Designing an antibody Fv against a DUF559 domain-containing protein

A tryptophan sits on a strand of this target, a DUF559 domain-containing protein from Pseudomonadota, with an arginine two positions before it. The surrounding site includes a glycine-containing loop and a helix that mixes charged and nonpolar side chains.

Target sequence: MSTHEKLLTADNPILRQRAKAMRQEMSEAEAKLWQHLRAGRLNGYKFRRQQPMGNYIVDFMCVTPKLIVEADGGQHAEQAGYDHARTAYLNSLSFTVLRFWDHEILQQTNDVLTEILRVLQELEKQAAQAD

Starting Fv: VH: QVQLQQSDAELVKPGASVKISCKASGYDLTSRSIHWVKQKPEQGLEWIGYIYPLTGSTKYNEKFKGKATLTADKSSSTAYMQLNSLTSEDSAVYFCKMSPEDYWGQGTTLTVSS VL: DIVMTQSQKFMSTSLGNRVSVTCKASQNINNVLAWFQQKPGQSPKTLIYSASSRFSGVPDRFTGSGSGTDFTLTINNVQSEDLAEYFCQQAYSYPYTFGGGTKLEIK

Modelled complex:
Amino acid sequence: MSTHEKLLTADNPILRQRAKAMRQEMSEAEAKLWQHLRAGRLNGYKFRRQQPMGNYIVDFMCVTPKLIVEADGGQHAEQAGYDHARTAYLNSLSFTVLRFWDHEILQQTNDVLTEILRVLQELEKQAAQAD
Amino acid sequence: QVQLQQSDAELVKPGASVKISCKASGYDLTSRSIHWVKQKPEQGLEWIGYIYPLTGSTKYNEKFKGKATLTADKSSSTAYMQLNSLTSEDSAVYFCKMSPEDYWGQGTTLTVSS
Amino acid sequence: DIVMTQSQKFMSTSLGNRVSVTCKASQNINNVLAWFQQKPGQSPKTLIYSASSRFSGVPDRFTGSGSGTDFTLTINNVQSEDLAEYFCQQAYSYPYTFGGGTKLEIK
């Protein structure tokens, strides 16, 4: 799959169908995190799950401020280039990308939520200073 | 390609302090946690703690509270670990590791000569 | 702290053999256990996460098994490049802790 095709996810019906399927099947860690993020439960911040972004699907996305949060079950050597390119693309859209291990979400949930909140607040502070 | 480059080996006297650096290239360090690990030849690995460079949030192994201080400079994509009041028990190789990705620094050998 | 015990400090084997490295946790850690490989003079590398899940690119001759307190890394068809030290690590609760390591020699 070419880099150009990865950037056109919004118009890619195969990727849209995969995103819809992924929204129907959440891992245990994703489900636990979603229960705390949905409906503005984390200090009113609005998150969406399994959101298509260009040629990628992101686990959780907040638009204001721009933050993506990912649950990660493992890192693969063959996927390192893909993961790097994905993060670079999302950063080019002004999104910050946080990633946590599944076990961190499941076993240290409060620490994960605290860090997500601190990042959201830091990003708001940075956006206000740029104005 | 992602690299974590640690500062050079240190030879120091007991009672001194040392500051070990871990600089990321090819990746945005600020939105990841950086973990620090101690390795002694006969004892394997010990987890020291982590820092999130973007927010400065830290978590420490209680064994290393007061011994280690984790900081970061998000503008230079560099994390730091300061070790205080050095003794021969602090002689080890120290690694930084990005998380959740599996990128490790090359290690920094600290020798405390007493 | 959760103590991780690797009772075998050294193991010696021949090419093509099967070897098992064991790791025992002092309390239940569910499946929140990783196995690392460290070759001489190198940084550690993750082989197995969640007790039995292989990182992509790790040869399938490496398998992890166990849950609760007793865990095993099995290396089938041992190759010369498997000369390394192997560590288990729990990430179930802070502080994260490692086993003492098992050095594998290939004779």

All structures here are computed rather than measured, so read every effect on binding as a prediction. Numbering runs sequentially along each chain, not by an antibody scheme. Binder residues carry VH or VL, and residues without that prefix belong to the target. Each mutant is built on and compared with the parent, meaning the best design so far.

Mutant 1. The mutations are VH Tyr103 to Phe in CDR-H3 and VL Ala91 to His in CDR-L3. The tyrosine only grazes target Ala80, and the alanine grazes His103 and Gln108. Predicted affinity for the target improves. The new histidine rests against His103, while the phenylalanine finds no steady partner. Filling space beside His103 may explain the gain, though neither mutation is tested alone. Both are carried forward.

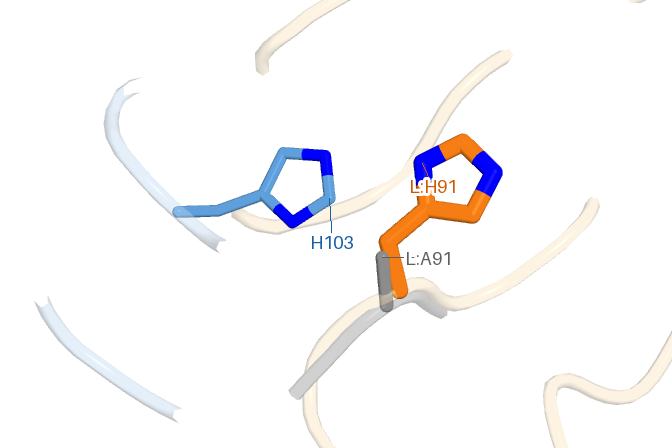
VL Ala91 to His beside target His103, with the old side chain in gray, the new one in orange and target residues in blue. Each close-up shows one of several predicted models, with close polar atoms joined by dashes; a bond that most other predictions lack is treated as absent in the text.

Mutant 2. This combines VH Arg32 to Trp, VH Ser57 to Arg and VH Pro100 to Leu, one in each heavy CDR, with framework VL Tyr49 to Thr. In the parent, the arginine lies against Arg99 and hydrogen bonds to the Val97 backbone, and the serine bonds to Glu115 and Arg118. The proline covers Arg99 and Trp101, and the tyrosine meets Gly73, Gly74 and Trp101. For this variant, modeled affinity declines sharply. No reliable pose emerges, so contacts cannot identify the cause. The parent stays.

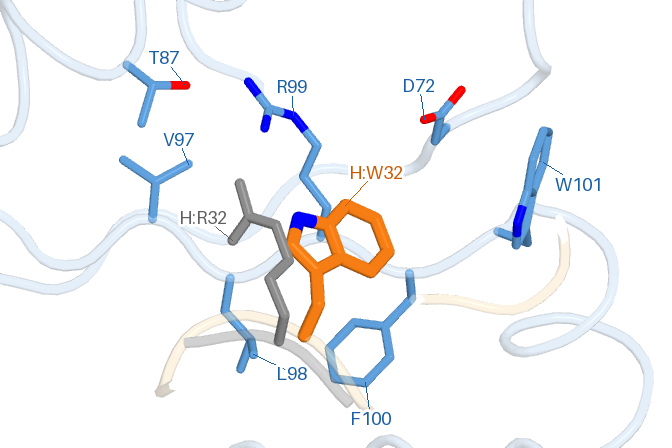
VH Arg32 to Trp, laid onto the parent's pose, near target Val97, Arg99 and Trp101.

Mutant 3. VH Tyr52 to Trp changes a CDR-H2 ring that lies against Phe100 and Glu115. Predicted binding goes up. The indole keeps those partners and also reaches Leu98, suggesting that a broader ring better covers the nonpolar surface between strand and helix. This becomes the parent.

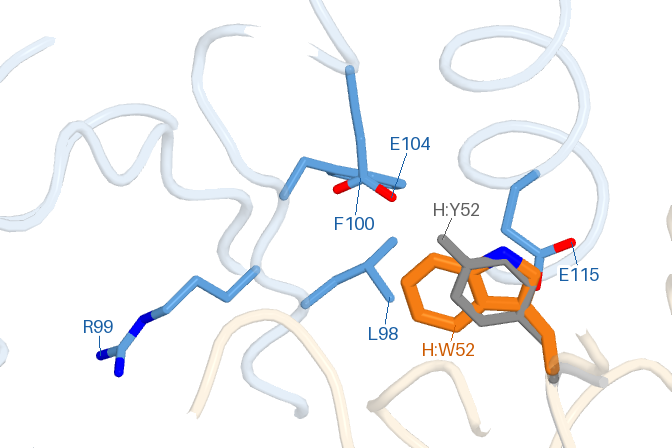
VH Tyr52 to Trp with target Leu98, Phe100 and Glu115.

Mutant 4. VH Trp52 to Phe comes with VL Val32 to Ala in CDR-L1, plus VL His91 to Leu and VL Ser93 to Asn in CDR-L3. The tryptophan covers Leu98, Phe100 and Glu115, the valine touches His103 and Gln107, the histidine hydrogen bonds to His103, and the serine skims Gln108. Computed affinity worsens. The phenylalanine misses Phe100 and the alanine misses His103. The leucine meets Trp101 and His103 without a hydrogen bond, and the asparagine remains peripheral. Reduced packing and the lost bond could both contribute, and nothing is kept.

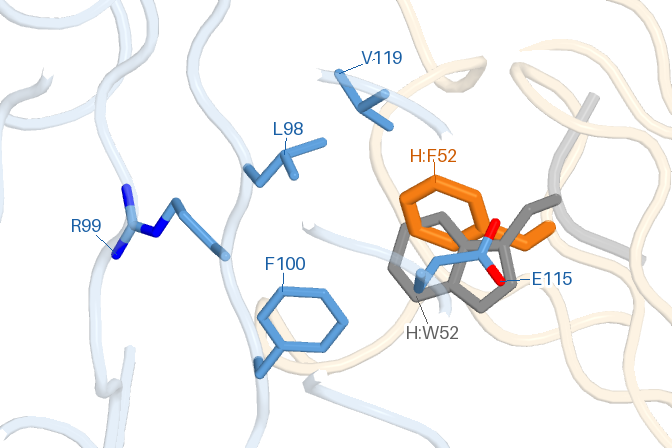
VH Trp52 to Phe near target Leu98, Phe100, Glu115 and Val119.

Mutant 5. The mutations are VH Arg32 to His, VH Leu54 to Phe, VH Glu101 to Met and VL Val32 to Ala. The arginine bonds to the Val97 backbone but puts positive charge beside Arg99, which forms a salt bridge with the CDR-H3 glutamate. The CDR-H2 leucine touches Val119, and the valine touches His103 and Gln107. For this combination, predicted affinity improves. The phenylalanine spans Val119, Glu122 and Leu123, and the methionine settles against Ala80 and Asp83. The histidine hardly meets Arg99, and the alanine retains only Gln107. Wider helix coverage and less charge repulsion plausibly outweigh the lost salt bridge, but the credit cannot be divided. All four enter the parent.

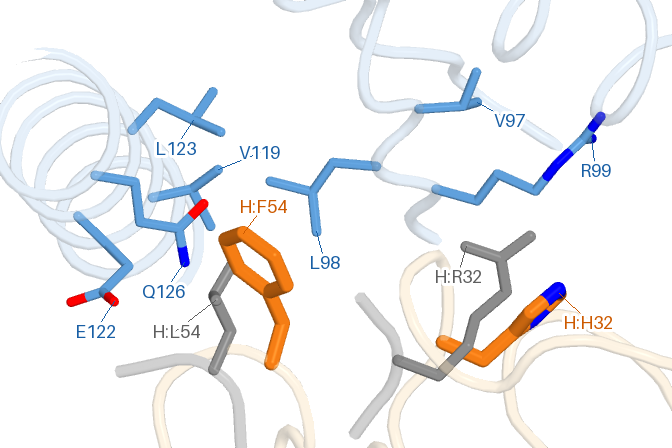
VH Leu54 to Phe and VH Arg32 to His with target Arg99, Val119, Glu122 and Leu123.

Mutant 6. VH Trp52 to Phe now appears alone, replacing the indole on Leu98, Phe100 and Glu115. Modeled binding goes down. The phenylalanine touches the same residues, so the likely difference is how much of their surface the smaller ring buries. The tryptophan stays.

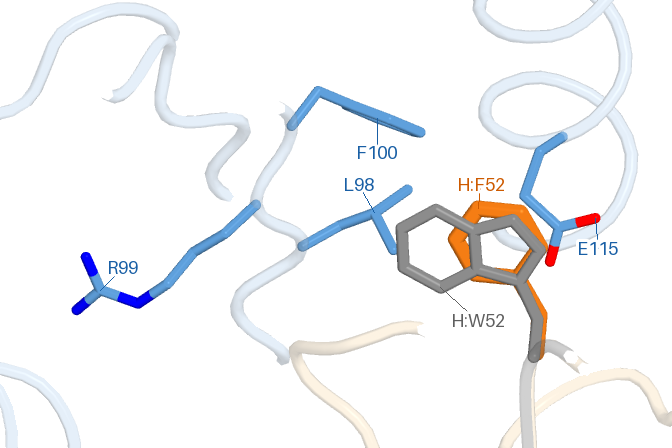
VH Trp52 to Phe beside target Leu98, Phe100 and Glu115.

Mutant 7. VH Phe54 to Gly removes the side chain lying across Val119, Glu122 and Leu123. Predicted affinity for the target worsens greatly. Glycine makes no lasting contact, and neighboring VH Thr55 loses its packing against Glu115. Uncovering the nonpolar helix patch is the probable cost, perhaps along with a more flexible loop. The phenylalanine is retained.

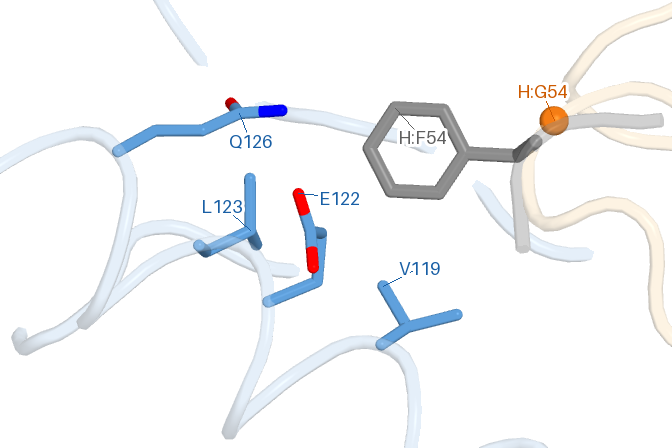
VH Phe54 to Gly with target Val119, Glu122, Leu123 and Gln126.

Mutant 8. VH Gly26 to Ala and VH Ser31 to Lys in CDR-H1 join VH Ser57 to Tyr and, in CDR-L2, VL Phe55 to Leu. The glycine brushes His84, VH Ser31 hydrogen bonds to the backbones of Val97 and Arg99, and VH Ser57 bonds to Glu115 and Arg118. The phenylalanine covers Gly74, Gln75, His76 and Trp101. For this variant, computed affinity declines steeply. The lysine loses the Val97 bond and brings positive charge near Arg99, while the tyrosine leans on Arg118 without the serine's bonds. The leucine loses Gln75, and the alanine changes little. Repulsion and missing hydrogen bonds are reasonable suspects, and the set is dropped.

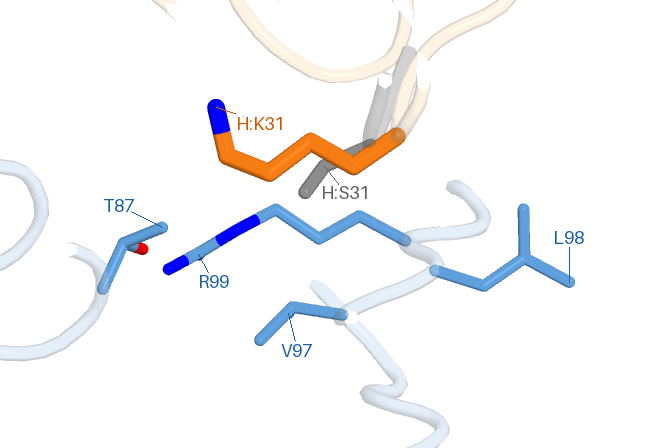
VH Ser31 to Lys near target Thr87, Val97 and Arg99.

Mutant 9. VH Tyr27 to Asn replaces a CDR-H1 ring resting on His84, and VL Phe55 to Tyr adds a hydroxyl to the ring over Gly74 through His76 and Trp101. Predicted binding stays about the same. The asparagine scarcely reaches His84 and the new tyrosine keeps only Gly74. VL Tyr49 picks up Gly73, which may compensate. The parent is unchanged.

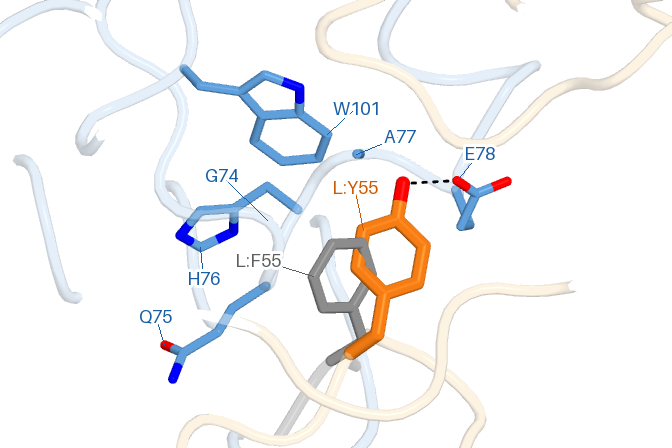
VL Phe55 to Tyr with target Gly74, Gln75, His76 and Trp101.

Mutant 10. VH Asp102 to Asn neutralizes a CDR-H3 residue in glancing contact with Gln75, His76 and Trp101. Modeled affinity is essentially maintained. The asparagine only brushes Ala77, so this charge probably contributes little. The mutation is not kept.

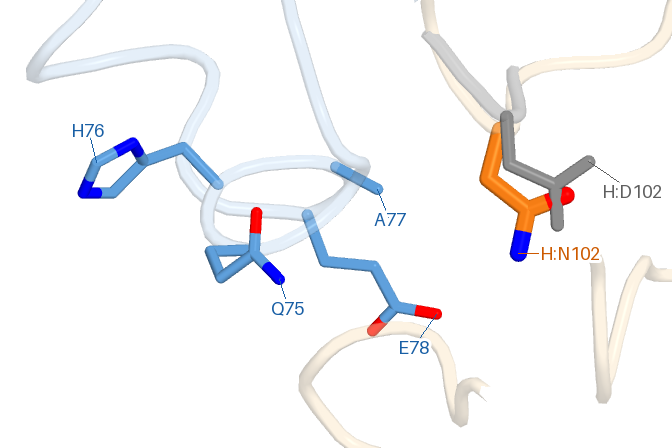
VH Asp102 to Asn beside target Gln75, His76 and Ala77.

Mutant 11. VH Ser31 to Asp is paired with VH Met101 to Phe. The serine bonds to the strand backbone at Val97 and Arg99, and the methionine lies on Ala80 and Asp83. For this pair, expected affinity declines. The aspartate gains a salt bridge to Arg99 but loses the Val97 bond, and the phenylalanine exchanges Ala80 for Gln75 and Arg99. The new charge pair may not repay the lost bond, or the rigid ring may fit less well than methionine. Neither is adopted.

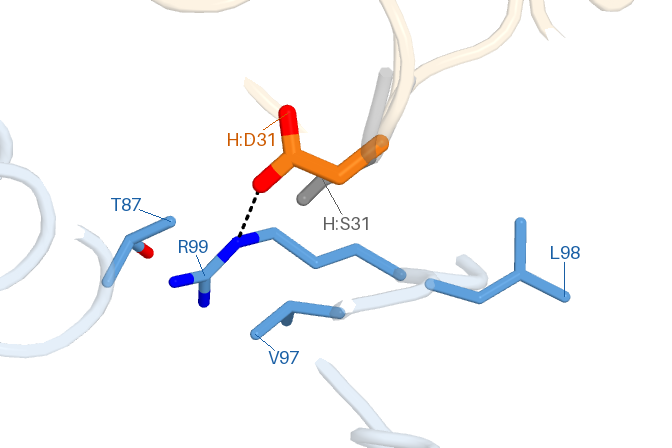
VH Ser31 to Asp with target Val97, Leu98 and Arg99.

Mutant 12. The mutations are VH His35 to Thr in CDR-H1 and VL Tyr96 to Met in CDR-L3. The histidine just reaches Glu104, while the tyrosine rests on Gln108 and hydrogen bonds to it. Computed binding stays roughly put. The threonine has no stable contact, the methionine only skims Gln108, and VH Ser99 loses its bond to Trp101. The contacts do not explain why these losses cost so little. The parent remains.

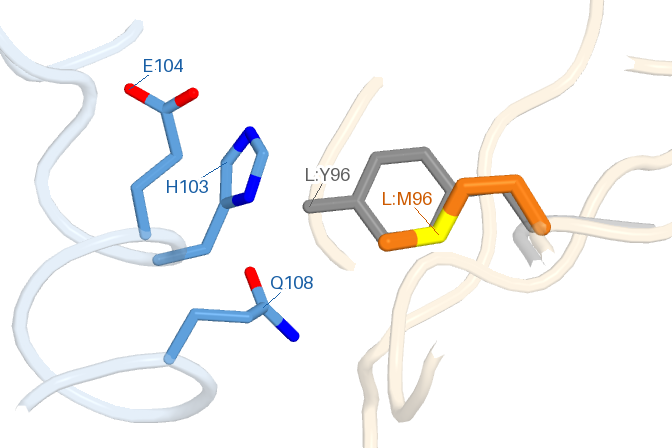
VL Tyr96 to Met near target His103, Glu104 and Gln108.

Mutant 13. VH Ser57 to Asn changes the CDR-H2 residue that hydrogen bonds to Glu115 and Arg118. Predicted affinity is about maintained. The asparagine still bonds to Glu115 and lies against Arg118, so either small polar side chain seems adequate. The serine stays.

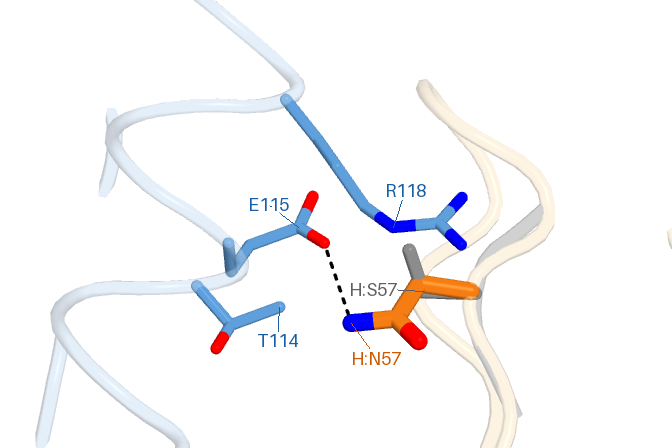
VH Ser57 to Asn with target Thr114, Glu115 and Arg118.

Mutant 14. VH Tyr50 to Ile and VH Thr55 to Trp both fall in CDR-H2. The tyrosine grazes Asp111, while the threonine hydrogen bonds to Glu115 and nestles against it, Arg118 and Val119. For this variant, modeled affinity declines heavily. The tryptophan meets Arg118 and Glu122 but loses Glu115 and Val119, and the isoleucine only brushes Glu104. VH Trp52 also leaves Leu98, and VH Ser31 loses its Val97 bond. The added bulk may displace neighboring contacts, although the isoleucine could share the blame. Both are discarded.

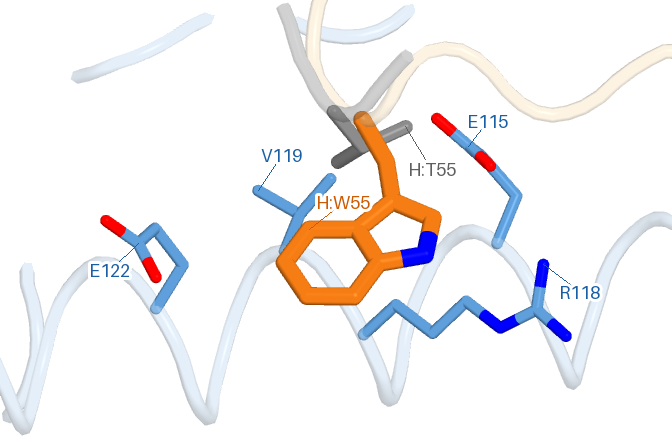
VH Thr55 to Trp beside target Glu115, Arg118, Val119 and Glu122.

Mutant 15. VL Ser56 to Ala in CDR-L2 accompanies VL Tyr96 to Lys. The serine hydrogen bonds to Gly74, His76 and Gln79, and the tyrosine to Gln108. Predicted binding hardly moves. The alanine keeps only the backbone bond with Gly74, and the lysine makes slight contact with Glu104. The lost bonds may be worth little more than bonds to water. The parent is kept.

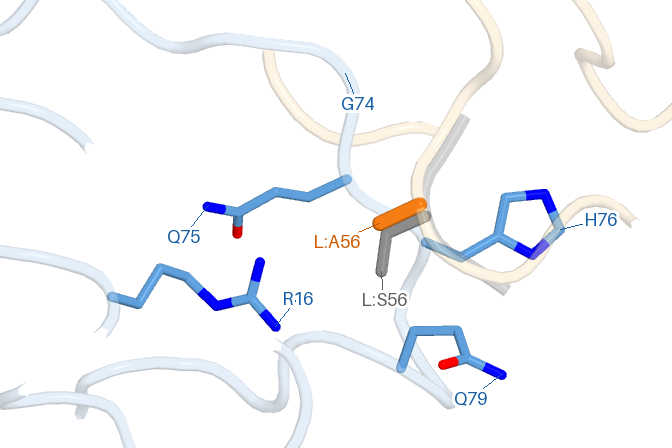
VL Ser56 to Ala with target Gly74, His76 and Gln79.

Mutant 16. VH Pro100 to Met is combined with VL His91 to Ser. The proline sits among Asp72, Arg99, Phe100 and Trp101, and the histidine rests on His103 and bonds to it. Computed affinity worsens by a wide margin. The methionine retains only Trp101, the serine trades His103 for a backbone bond to Gln108, and VH Ser99 no longer bonds to Trp101. Proline's compact ring may hold CDR-H3 against the strand, but its loss cannot be separated from that of the histidine. Neither mutation is kept.

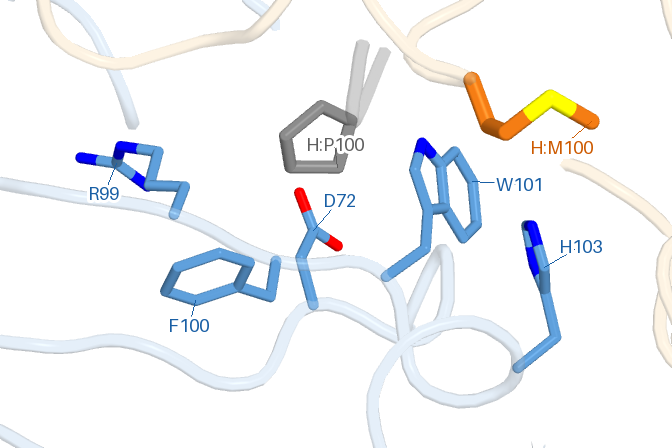
VH Pro100 to Met among target Asp72, Arg99, Phe100 and Trp101.

The best design overall is mutant 5, which is predicted to bind far better than the starting Fv and has a confidently modeled interface. It carries VH Arg32 to His, VH Tyr52 to Trp, VH Leu54 to Phe, VH Glu101 to Met, VH Tyr103 to Phe, VL Val32 to Ala and VL Ala91 to His.

Final Fv: VH: QVQLQQSDAELVKPGASVKISCKASGYDLTSHSIHWVKQKPEQGLEWIGYIWPFTGSTKYNEKFKGKATLTADKSSSTAYMQLNSLTSEDSAVYFCKMSPMDFWGQGTTLTVSS VL: DIVMTQSQKFMSTSLGNRVSVTCKASQNINNALAWFQQKPGQSPKTLIYSASSRFSGVPDRFTGSGSGTDFTLTINNVQSEDLAEYFCQQHYSYPYTFGGGTKLEIK

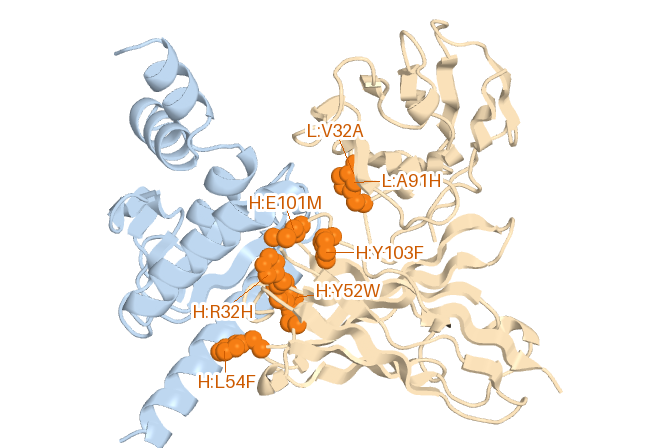
The whole final complex, with the target in pale blue, the binder in pale orange and side chains that differ from the start as orange spheres.

The predictions most clearly favor large aromatic side chains at two CDR-H2 positions, both supported by single mutations. VH Trp52 covers Leu98, Phe100 and Glu115 and outperforms tyrosine and phenylalanine, while VH Phe54 spans Val119, Glu122 and Leu123. Beside them, the models favor small polar residues that hydrogen bond to Glu115: threonine at VH 55 and serine or asparagine at VH 57.

Less directly, the combined mutations favor VH Ser31 bonding to the strand backbone, VH Pro100 against Arg99 and Trp101, a flexible VH Met101 by Ala80 and Asp83, and VL His91 bonding to His103. VH 27, VH 35, VH 102, VL 56 and VL 96 appear tolerant of the replacements tried. The predictions argue against shrinking the rings at VH 52 and VH 54 and, more tentatively, against adding bulk at VH 55, replacing VH Pro100 or placing positive charge beside target Arg99.